Researcher: The target is polysaccharide deacetylase from Lucifera butyrica: MAIAGTLTDDRVVALTFDYDQGEGAAPQILAILKEGNAKATFFMNGNSVRDNPELVHRMMAEGHEIGNQGYSQQDYRRLTAAQIEGEIRSCNTVFEKMTGLKSSLVRFPLGHFNRDSLEAVNKLGFTAIIWNIDSKDTTITSADRIVEQIAGHIKPGSIILLHCSDRIAGTVQALPAILKLIGDAGYQTVTVGQLLQQHSQKGVVRY

The starting minibinder is: LSPPSTPEEKAAHAALIARLQVRLQELNRIPLTQPGGGTPAQRAEFARLRELHFKLVMDQEEQEARDRAQ

This is the structural model for those sequences.
Amino acid sequence: MAIAGTLTDDRVVALTFDYDQGEGAAPQILAILKEGNAKATFFMNGNSVRDNPELVHRMMAEGHEIGNQGYSQQDYRRLTAAQIEGEIRSCNTVFEKMTGLKSSLVRFPLGHFNRDSLEAVNKLGFTAIIWNIDSKDTTITSADRIVEQIAGHIKPGSIILLHCSDRIAGTVQALPAILKLIGDAGYQTVTVGQLLQQHSQKGVVRY
Amino acid sequence: LSPPSTPEEKAAHAALIARLQVRLQELNRIPLTQPGGGTPAQRAEFARLRELHFKLVMDQEEQEARDRAQ
């Protein structure tokens, strides 16, 4: 099954960032998160982990979680179960080499999956993570409009999709206001791992 | 800490990385199981060991790159 959020009365949310060529954006996002005492989860592919060891180190050192987005940008609807396994395990090999850790959290590249992709991931013992709040930062350029996508939908246990990419300027511009929105509503940010382990007592929102 | 060069130094270096990874894995579970992400001392130990692990891994990568170039 894929998890879109958790069922909880705890006022927590998980900020998640799909990383794609975000070498310039990531330091800015990390600085904003640090200033706001926020933690997040970054879904990265193996190529990005390999090519950005100092960034990966900083994310881990500043208390963020890194999730597995396969090795490369592949449409998982077109991969066999064996190819999906290879992508996920190759990413964890690189991640483990750089950090000493493995991730059990998988997010499909481009958000592209079907029933077979999901079954392959779950059969390997990984947890597939999607979202129940899409910021729409890939299509909306106005920071105020990005904030509105989140404000109208935020609730306990939400998983929020954002992007960490140099091609998406709106995210960095919106993030301070997103953190203010979360704080003003009485929420705390947690990693997806914390959300699942500590804030899923009533279950999970499945896809 | 210097990049290892002899087989014995490479083995000792890898063994140290492996020991750090075990401890880092233990410390990484603390935010998942303890409110507030653990004690200040636990967070400080994690930070120190993360820095040391990163240095050792990057030294190992540099040495491997030098070996391939020869």
């Amino acid at each position: 099954m894929a998890i879109a959020g958790t069922l909880t009365d705890d006022r927590v949310v998980a900020l998640t960032f799909d990383y794609d060529q975000g070498e310039g954006a990531a330091p800015q996002i990390l600085a904003i998160l640090k200033e706001g005492n926020a933690k997040a989860t970054f879904f990265m592919n193996g190529n990005s982990v390999r090519d950005n060891p100092e960034l990966v180190h900083r994310m881990m050192a500043e208390g963020h979680e890194i999730g597995n987005q396969g090795y490369s940008q592949q449409d998982y609807r077109r991969l066999t179960a064996a190819q999906i396994e290879g992508e996920i395990r190759s990413c964890n090999t690189v991640f483990e080499k750089m950090t000493g850790l493995k991730s059990s959290l998988v997010r499909f590249p481009l958000g592209h999956f079907n029933r077979d992709s999901l079954e392959a991931v779950n059969k390997l013992g990984f947890t597939a993570i999607i979202w129940n709040i899409d910021s729409k930062d890939t299509t909306i350029t106005s920071a105020d409009r990005i904030v509105e996508q989140i404000a109208g939908h935020i609730k306990p246990g939400s998983i929020i999709l954002l992007h960490c990419s140099d091609r998406i300027a709106g995210t960095v511009q919106a993030l301070p206001a997103i953190l203010k929105l979360i704080g003003d509503a009485g929420y705390q940010t947690v990693t997806v791992g914390q959300l699942l382990q500590q804030h899923s007592q009533k279950g999970v929102v499945r896809y | 800490l210097s990049p290892p060069s002899t087989p014995e130094e490479k083995a000792a270096h890898a063994a140290l990385i492996a020991r750090l990874q075990v401890r880092l894995q233990e410390l990484n579970r603390i935010p998942l199981t303890q409110p507030g992400g653990g004690t200040p001392a636990q967070r400080a130990e994690f930070a120190r060991l993360r820095e040391l692990h990163f240095k050792l891994v990057m030294d190992q990568e540099e040495q491997e790159a030098r070996d391939r170039a020869q």

Modeller: All structures and binding effects here are computed rather than measured.

Researcher: Binder Glu61 forms a salt bridge with target Lys97 and rests against Met98. With aspartate in place of Glu61, is affinity gained or lost?

Modeller: Neither, by prediction, so the starting design remains the running best. The shorter acid leaves target Met98, as does binder Val57, but still pairs with Lys97, which may be enough.

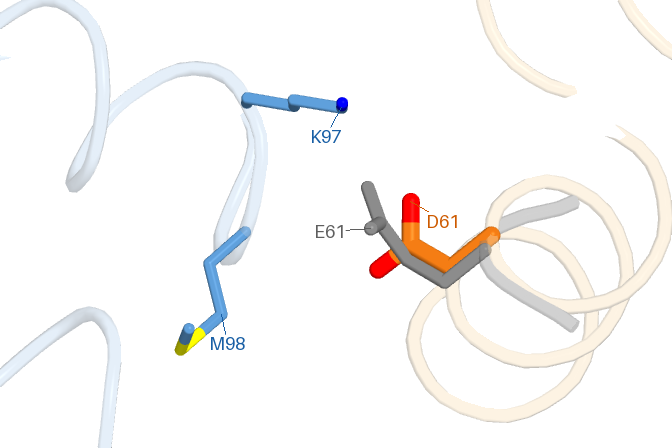
Aspartate (orange) in place of binder Glu61 (gray), with target Lys97 and Met98 in blue. Here and below, any dashes link polar atoms that lie close in one sampled model; the text goes by what most predictions agree on, which may be fewer bonds.

Researcher: Binder Leu24 grazes target Thr99 and Leu101, while Leu32 lies against target Gly193, Gln194 and Gln197, its backbone hydrogen-bonded to Gln198. Would phenylalanine in place of Leu24, with valine in place of Leu32, loosen the grip?

Modeller: Yes, the modelled grip loosens, and neither is kept. Phe24 meets target Gly100, but Val32 has no lasting contact, and binder Gln25, Pro31 and Arg50 lose hydrogen bonds, although Gln34 gains one. Extra bulk at 24 or shorter reach at 32 could be responsible.

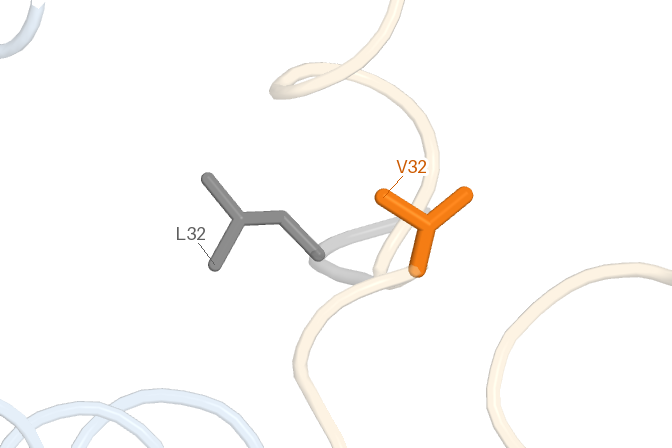
Valine in place of binder Leu32, with the old binder overlaid on the new pose and no target residue close enough to draw.

Researcher: Binder Gln21 sits against target Gly100. Does arginine in place of Gln21 hold the target more firmly?

Modeller: Yes, more firmly in the prediction, making this the running best. Arg21 keeps that contact and adds a salt bridge to target Glu96. A long, positive side chain probably suits this acidic neighbour, although binder Arg50 loses its hold on target Thr99.

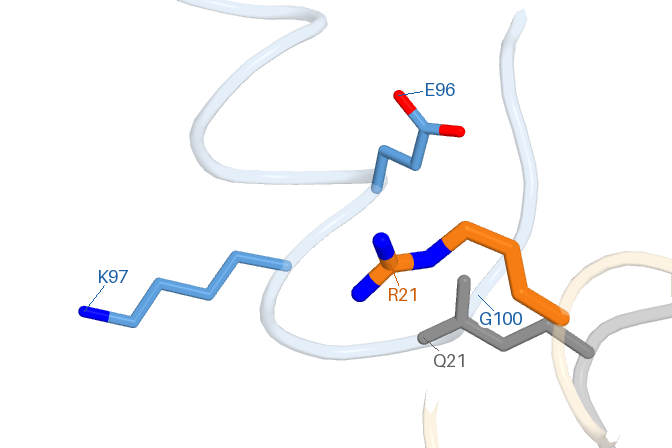
Arginine in place of binder Gln21, with target Glu96, Lys97 and Gly100.

Researcher: Given that pairing with target Glu96, does aspartate in place of Arg21 favour or disfavour binding?

Modeller: It strongly disfavours predicted binding, so arginine stays. No reliable bound arrangement emerges, plausibly because the new acid repels target Glu96.

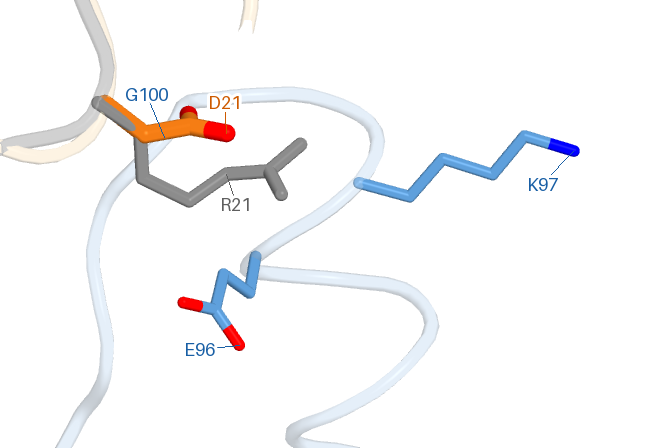
Aspartate in place of binder Arg21, overlaid on the earlier pose, with target Glu96, Lys97 and Gly100.

Researcher: Binder Val57, on the second helix, touches target Met98. Would aspartate in place of Val57 leave binding unaffected?

Modeller: No, computed binding drops sharply, and valine stays. The mutant cannot be placed with confidence. Pressing a charge against nonpolar methionine probably costs it favourable interactions with water.

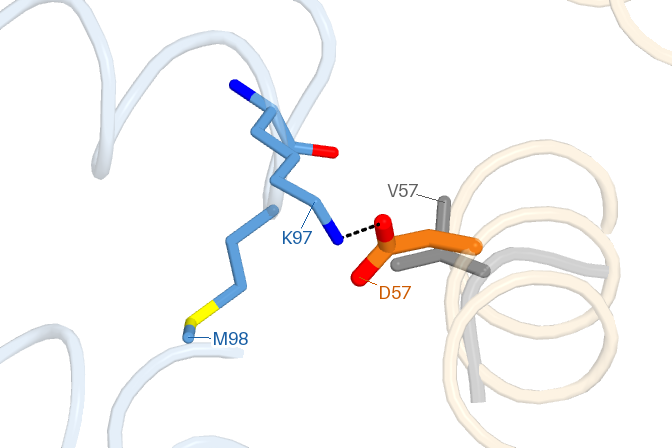
Aspartate in place of binder Val57, with target Lys97 and Met98.

Researcher: Binder Phe54 covers target Pro53, Glu54 and His57, a turn from Val57 on target Met98. Does tyrosine in place of Phe54, with glutamate in place of Val57, gain or lose affinity?

Modeller: It loses a great deal of predicted affinity, and both are dropped. Tyr54 shifts to target His57 and Met98, Glu57 meets target Lys97, and binder Gln25 and Glu51 lose hydrogen bonds. An acid at 57 is again suspect, but tyrosine's share cannot be separated.

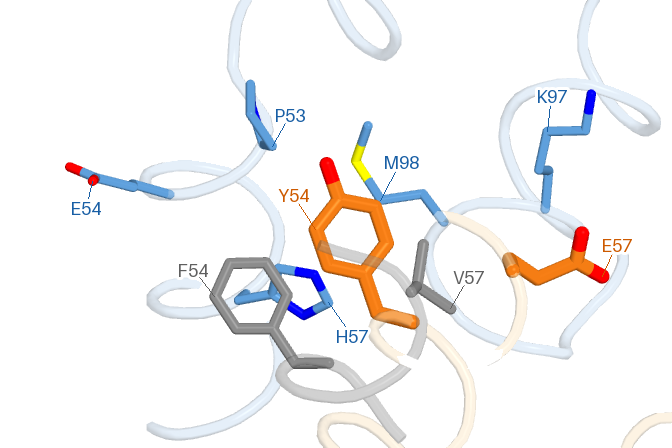
Tyrosine and glutamate in place of binder Phe54 and Val57, with target Pro53, Glu54, His57, Lys97 and Met98.

Researcher: Binder Arg21 still contacts target Glu96 and Gly100. Would tyrosine in place of Arg21 loosen the grip?

Modeller: Yes, the modelled grip loosens greatly, so arginine remains. Tyr21 touches both and hydrogen-bonds to target Glu96, but the salt bridge goes, as does binder Gln25's bond to that acid. Charge seems to matter more than contact alone.

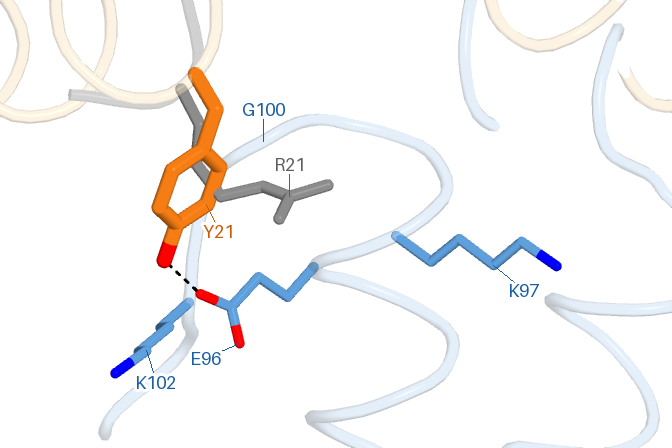
Tyrosine in place of binder Arg21, with target Glu96, Lys97, Gly100 and Lys102.

Researcher: Binder Leu1 and Asp59 make no lasting target contact. With methionine in place of Leu1 and alanine in place of Asp59, is the target held more firmly?

Modeller: Yes, firmer binding is predicted, and both join the running best. Neither engages the target, and binder Glu61's return to target Met98 hardly explains the gain. Alanine might stabilise the second helix, but neither substitution is tested alone.

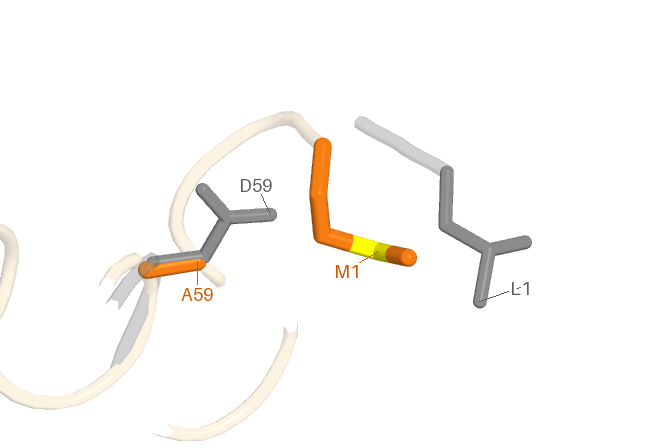
Methionine and alanine in place of binder Leu1 and Asp59, with no target residue close enough to draw.

Researcher: Binder Gln25 hydrogen-bonds to target Glu96 and the Gly100 backbone and touches Leu101; the binder's loop residue Thr39 has no regular partner. Does histidine in place of Gln25, with aspartate in place of Thr39, favour binding?

Modeller: It disfavours computed binding, so neither is retained. His25 only brushes target Leu101, and Asp39 stays unengaged. Glutamine's lost hydrogen bonds are a likely cause, though the aspartate may contribute.

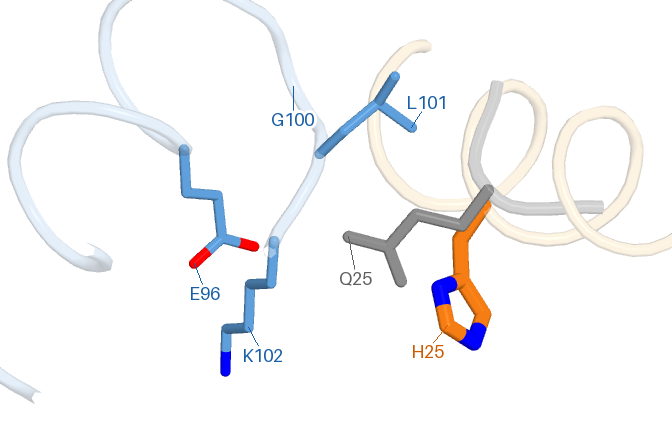
Histidine in place of binder Gln25, with target Glu96, Gly100, Leu101 and Lys102.

Researcher: Binder Glu64 forms a salt bridge with target Lys97. Is binding unaffected by aspartate in place of Glu64?

Modeller: Yes, essentially unaffected in the prediction, and the running best stands. Asp64 loses the bridge, which may be dispensable because binder Glu61 pairs with the same lysine.

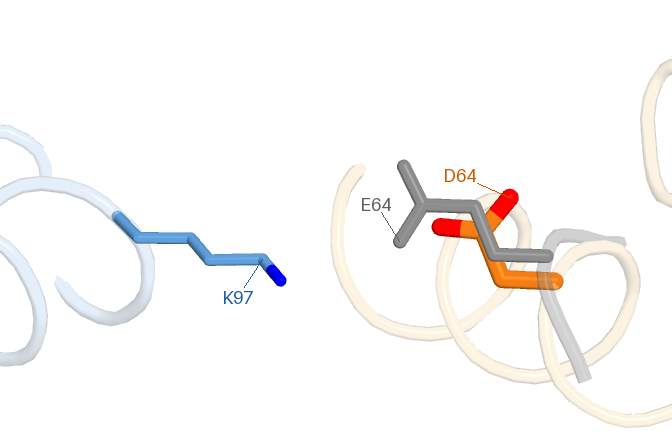
Aspartate in place of binder Glu64, with target Lys97.

Researcher: Binder Leu24 skims target Thr99, Gly100 and Leu101. Does isoleucine in place of Leu24 gain or lose affinity?

Modeller: It loses predicted affinity, so leucine stays. Ile24 settles against target Leu101, but binder Arg50 leaves target His57 and Ala61. Changing the shape here may disturb how the helices sit.

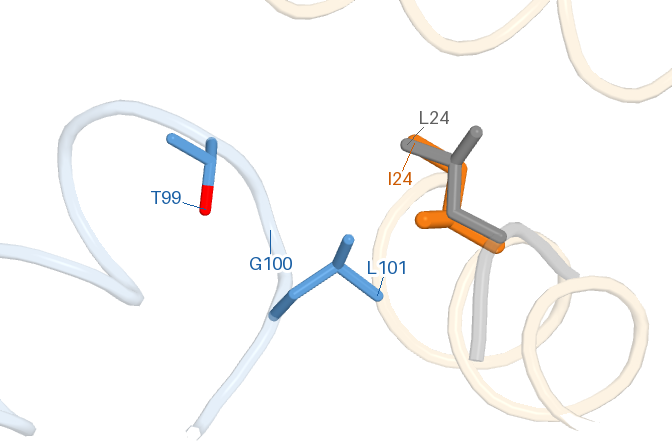
Isoleucine in place of binder Leu24, with target Thr99, Gly100 and Leu101.

Researcher: Would isoleucine in place of Phe54, the binder's ring on target Pro53, Glu54 and His57, loosen the grip?

Modeller: Yes, the expected grip is far looser, and phenylalanine stays. No dependable complex emerges. A smaller, branched side chain probably cannot replace a flat aromatic face against proline and histidine rings.

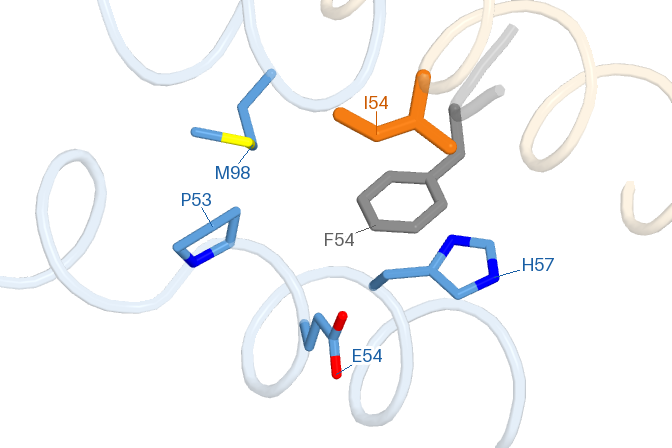
Isoleucine in place of binder Phe54, with target Pro53, Glu54, His57 and Met98.

Researcher: The backbone of binder Pro31 hydrogen-bonds to target Gln198. Does glutamate in place of Pro31 give a firmer hold?

Modeller: Yes, the modelled hold is firmer, and this mutant becomes the running best. Glu31 only grazes target Gly63, Gln194 and Gln198, but binder Thr33 now meets target Gln197, and the binder's Gln34 backbone bonds to Gln198. Removing rigid proline may let this stretch settle better, although binder Gln25 loses its bond to target Glu96.

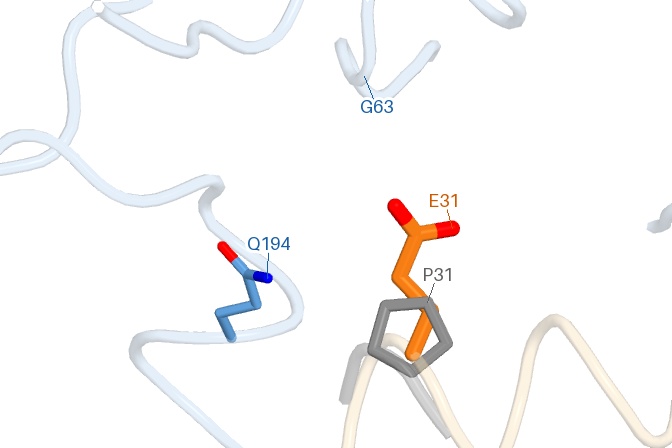
Glutamate in place of binder Pro31, with target Gly63 and Gln194.

Researcher: Binder Phe46 just reaches target Leu101. Does tyrosine in place of Phe46 favour or disfavour binding?

Modeller: It is predicted to do neither, and is not adopted. Tyr46 only brushes target Met60 and Leu101, so its hydroxyl apparently adds little.

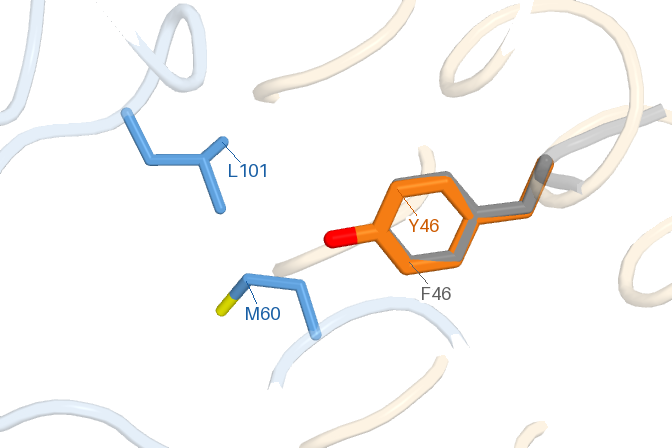
Tyrosine in place of binder Phe46, with target Met60 and Leu101.

Researcher: Would methionine in place of Phe46, removing that ring near target Leu101, leave binding unaffected?

Modeller: Yes, computed binding is essentially unchanged, and phenylalanine stays. Met46 has no persistent target contact, suggesting a peripheral position.

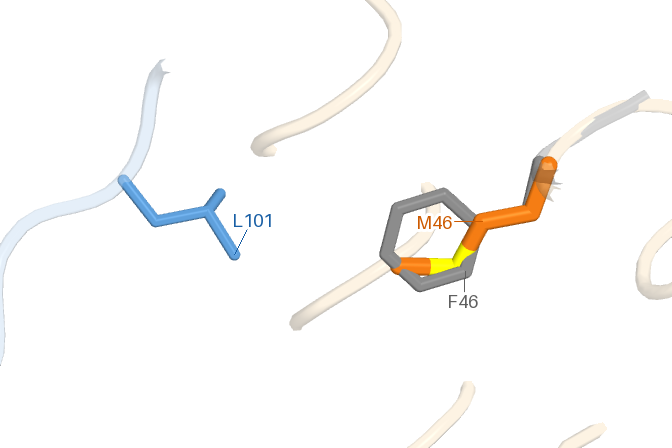
Methionine in place of binder Phe46, with target Leu101.

Researcher: Binder Thr33 touches target Gln197, and Arg50 lies across target His57, Met60 and Ala61. Does glutamine in place of Thr33, with phenylalanine in place of Arg50, gain or lose affinity?

Modeller: It loses modelled affinity, so neither is kept. Phe50 retains arginine's partners and adds target Thr99, but Gln33 only skims target Gln197 and Gln198, and binder Val57 leaves target Met98. Either looser packing at 33 or lost charge at 50 could matter.

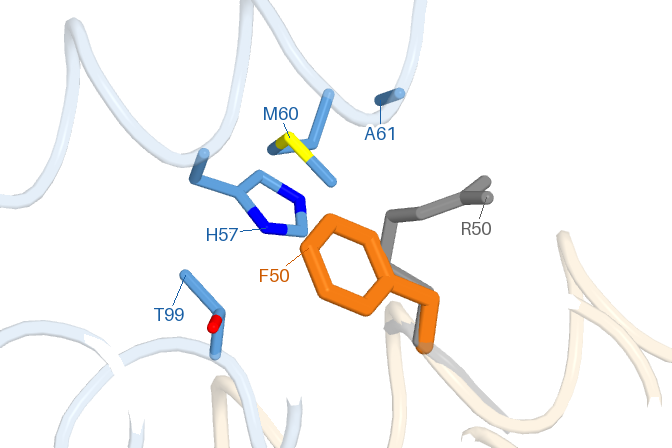
Phenylalanine in place of binder Arg50, with target His57, Met60, Ala61 and Thr99.

Researcher: Binder Asn28 rests on target Leu101. Would histidine in place of Asn28 loosen the grip?

Modeller: No, the predicted grip stays about the same, and asparagine remains. His28 keeps that contact, which apparently suits either side chain. Binder Val57 slips off target Met98 without evident cost.

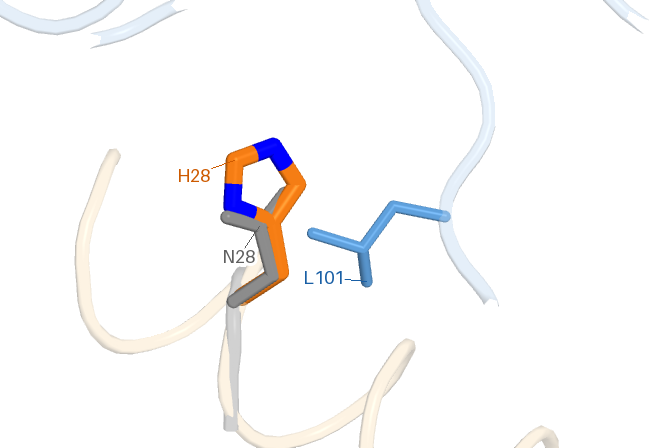
Histidine in place of binder Asn28, with target Leu101.

Researcher: Which design is best overall?

Modeller: The binder carrying Met1, Arg21, Glu31 and Ala59, predicted to bind far better than the start: MSPPSTPEEKAAHAALIARLRVRLQELNRIELTQPGGGTPAQRAEFARLRELHFKLVMAQEEQEARDRAQ

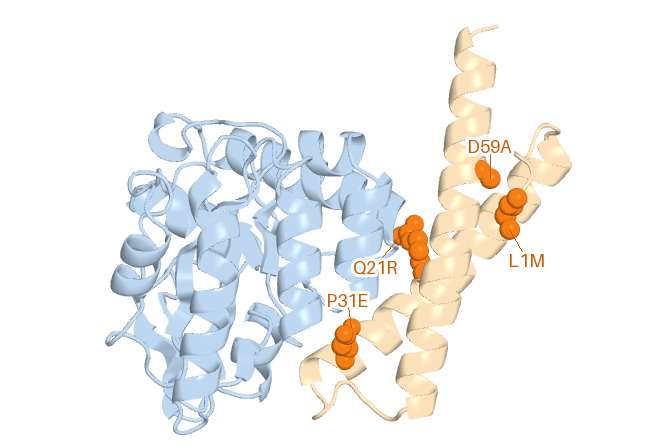
The final complex, with the target pale blue, the binder pale orange and side chains that differ from the start as orange spheres.

Researcher: What does this target want from a binder?

Modeller: On the first helix, the predictions favour arginine at 21 near target Glu96, rather than aspartate or tyrosine, although the final model retains only its Gly100 contact. They prefer leucine at 24 and glutamate over proline at 31. Paired substitutions tentatively support Gln25 bonding to the target's Gly100 backbone and Leu32 lying against the target helix around Gly193.

On the second helix, they favour aromatic Phe54 over target Pro53 and His57, nonpolar valine rather than an acid at 57 beside target Met98 and, less certainly, arginine at 50. Either acid serves at 61 opposite target Lys97, while binder positions 28, 46 and 64 tolerate the substitutions tried. Extra contact alone does not ensure better predicted binding, especially when it displaces contacts elsewhere.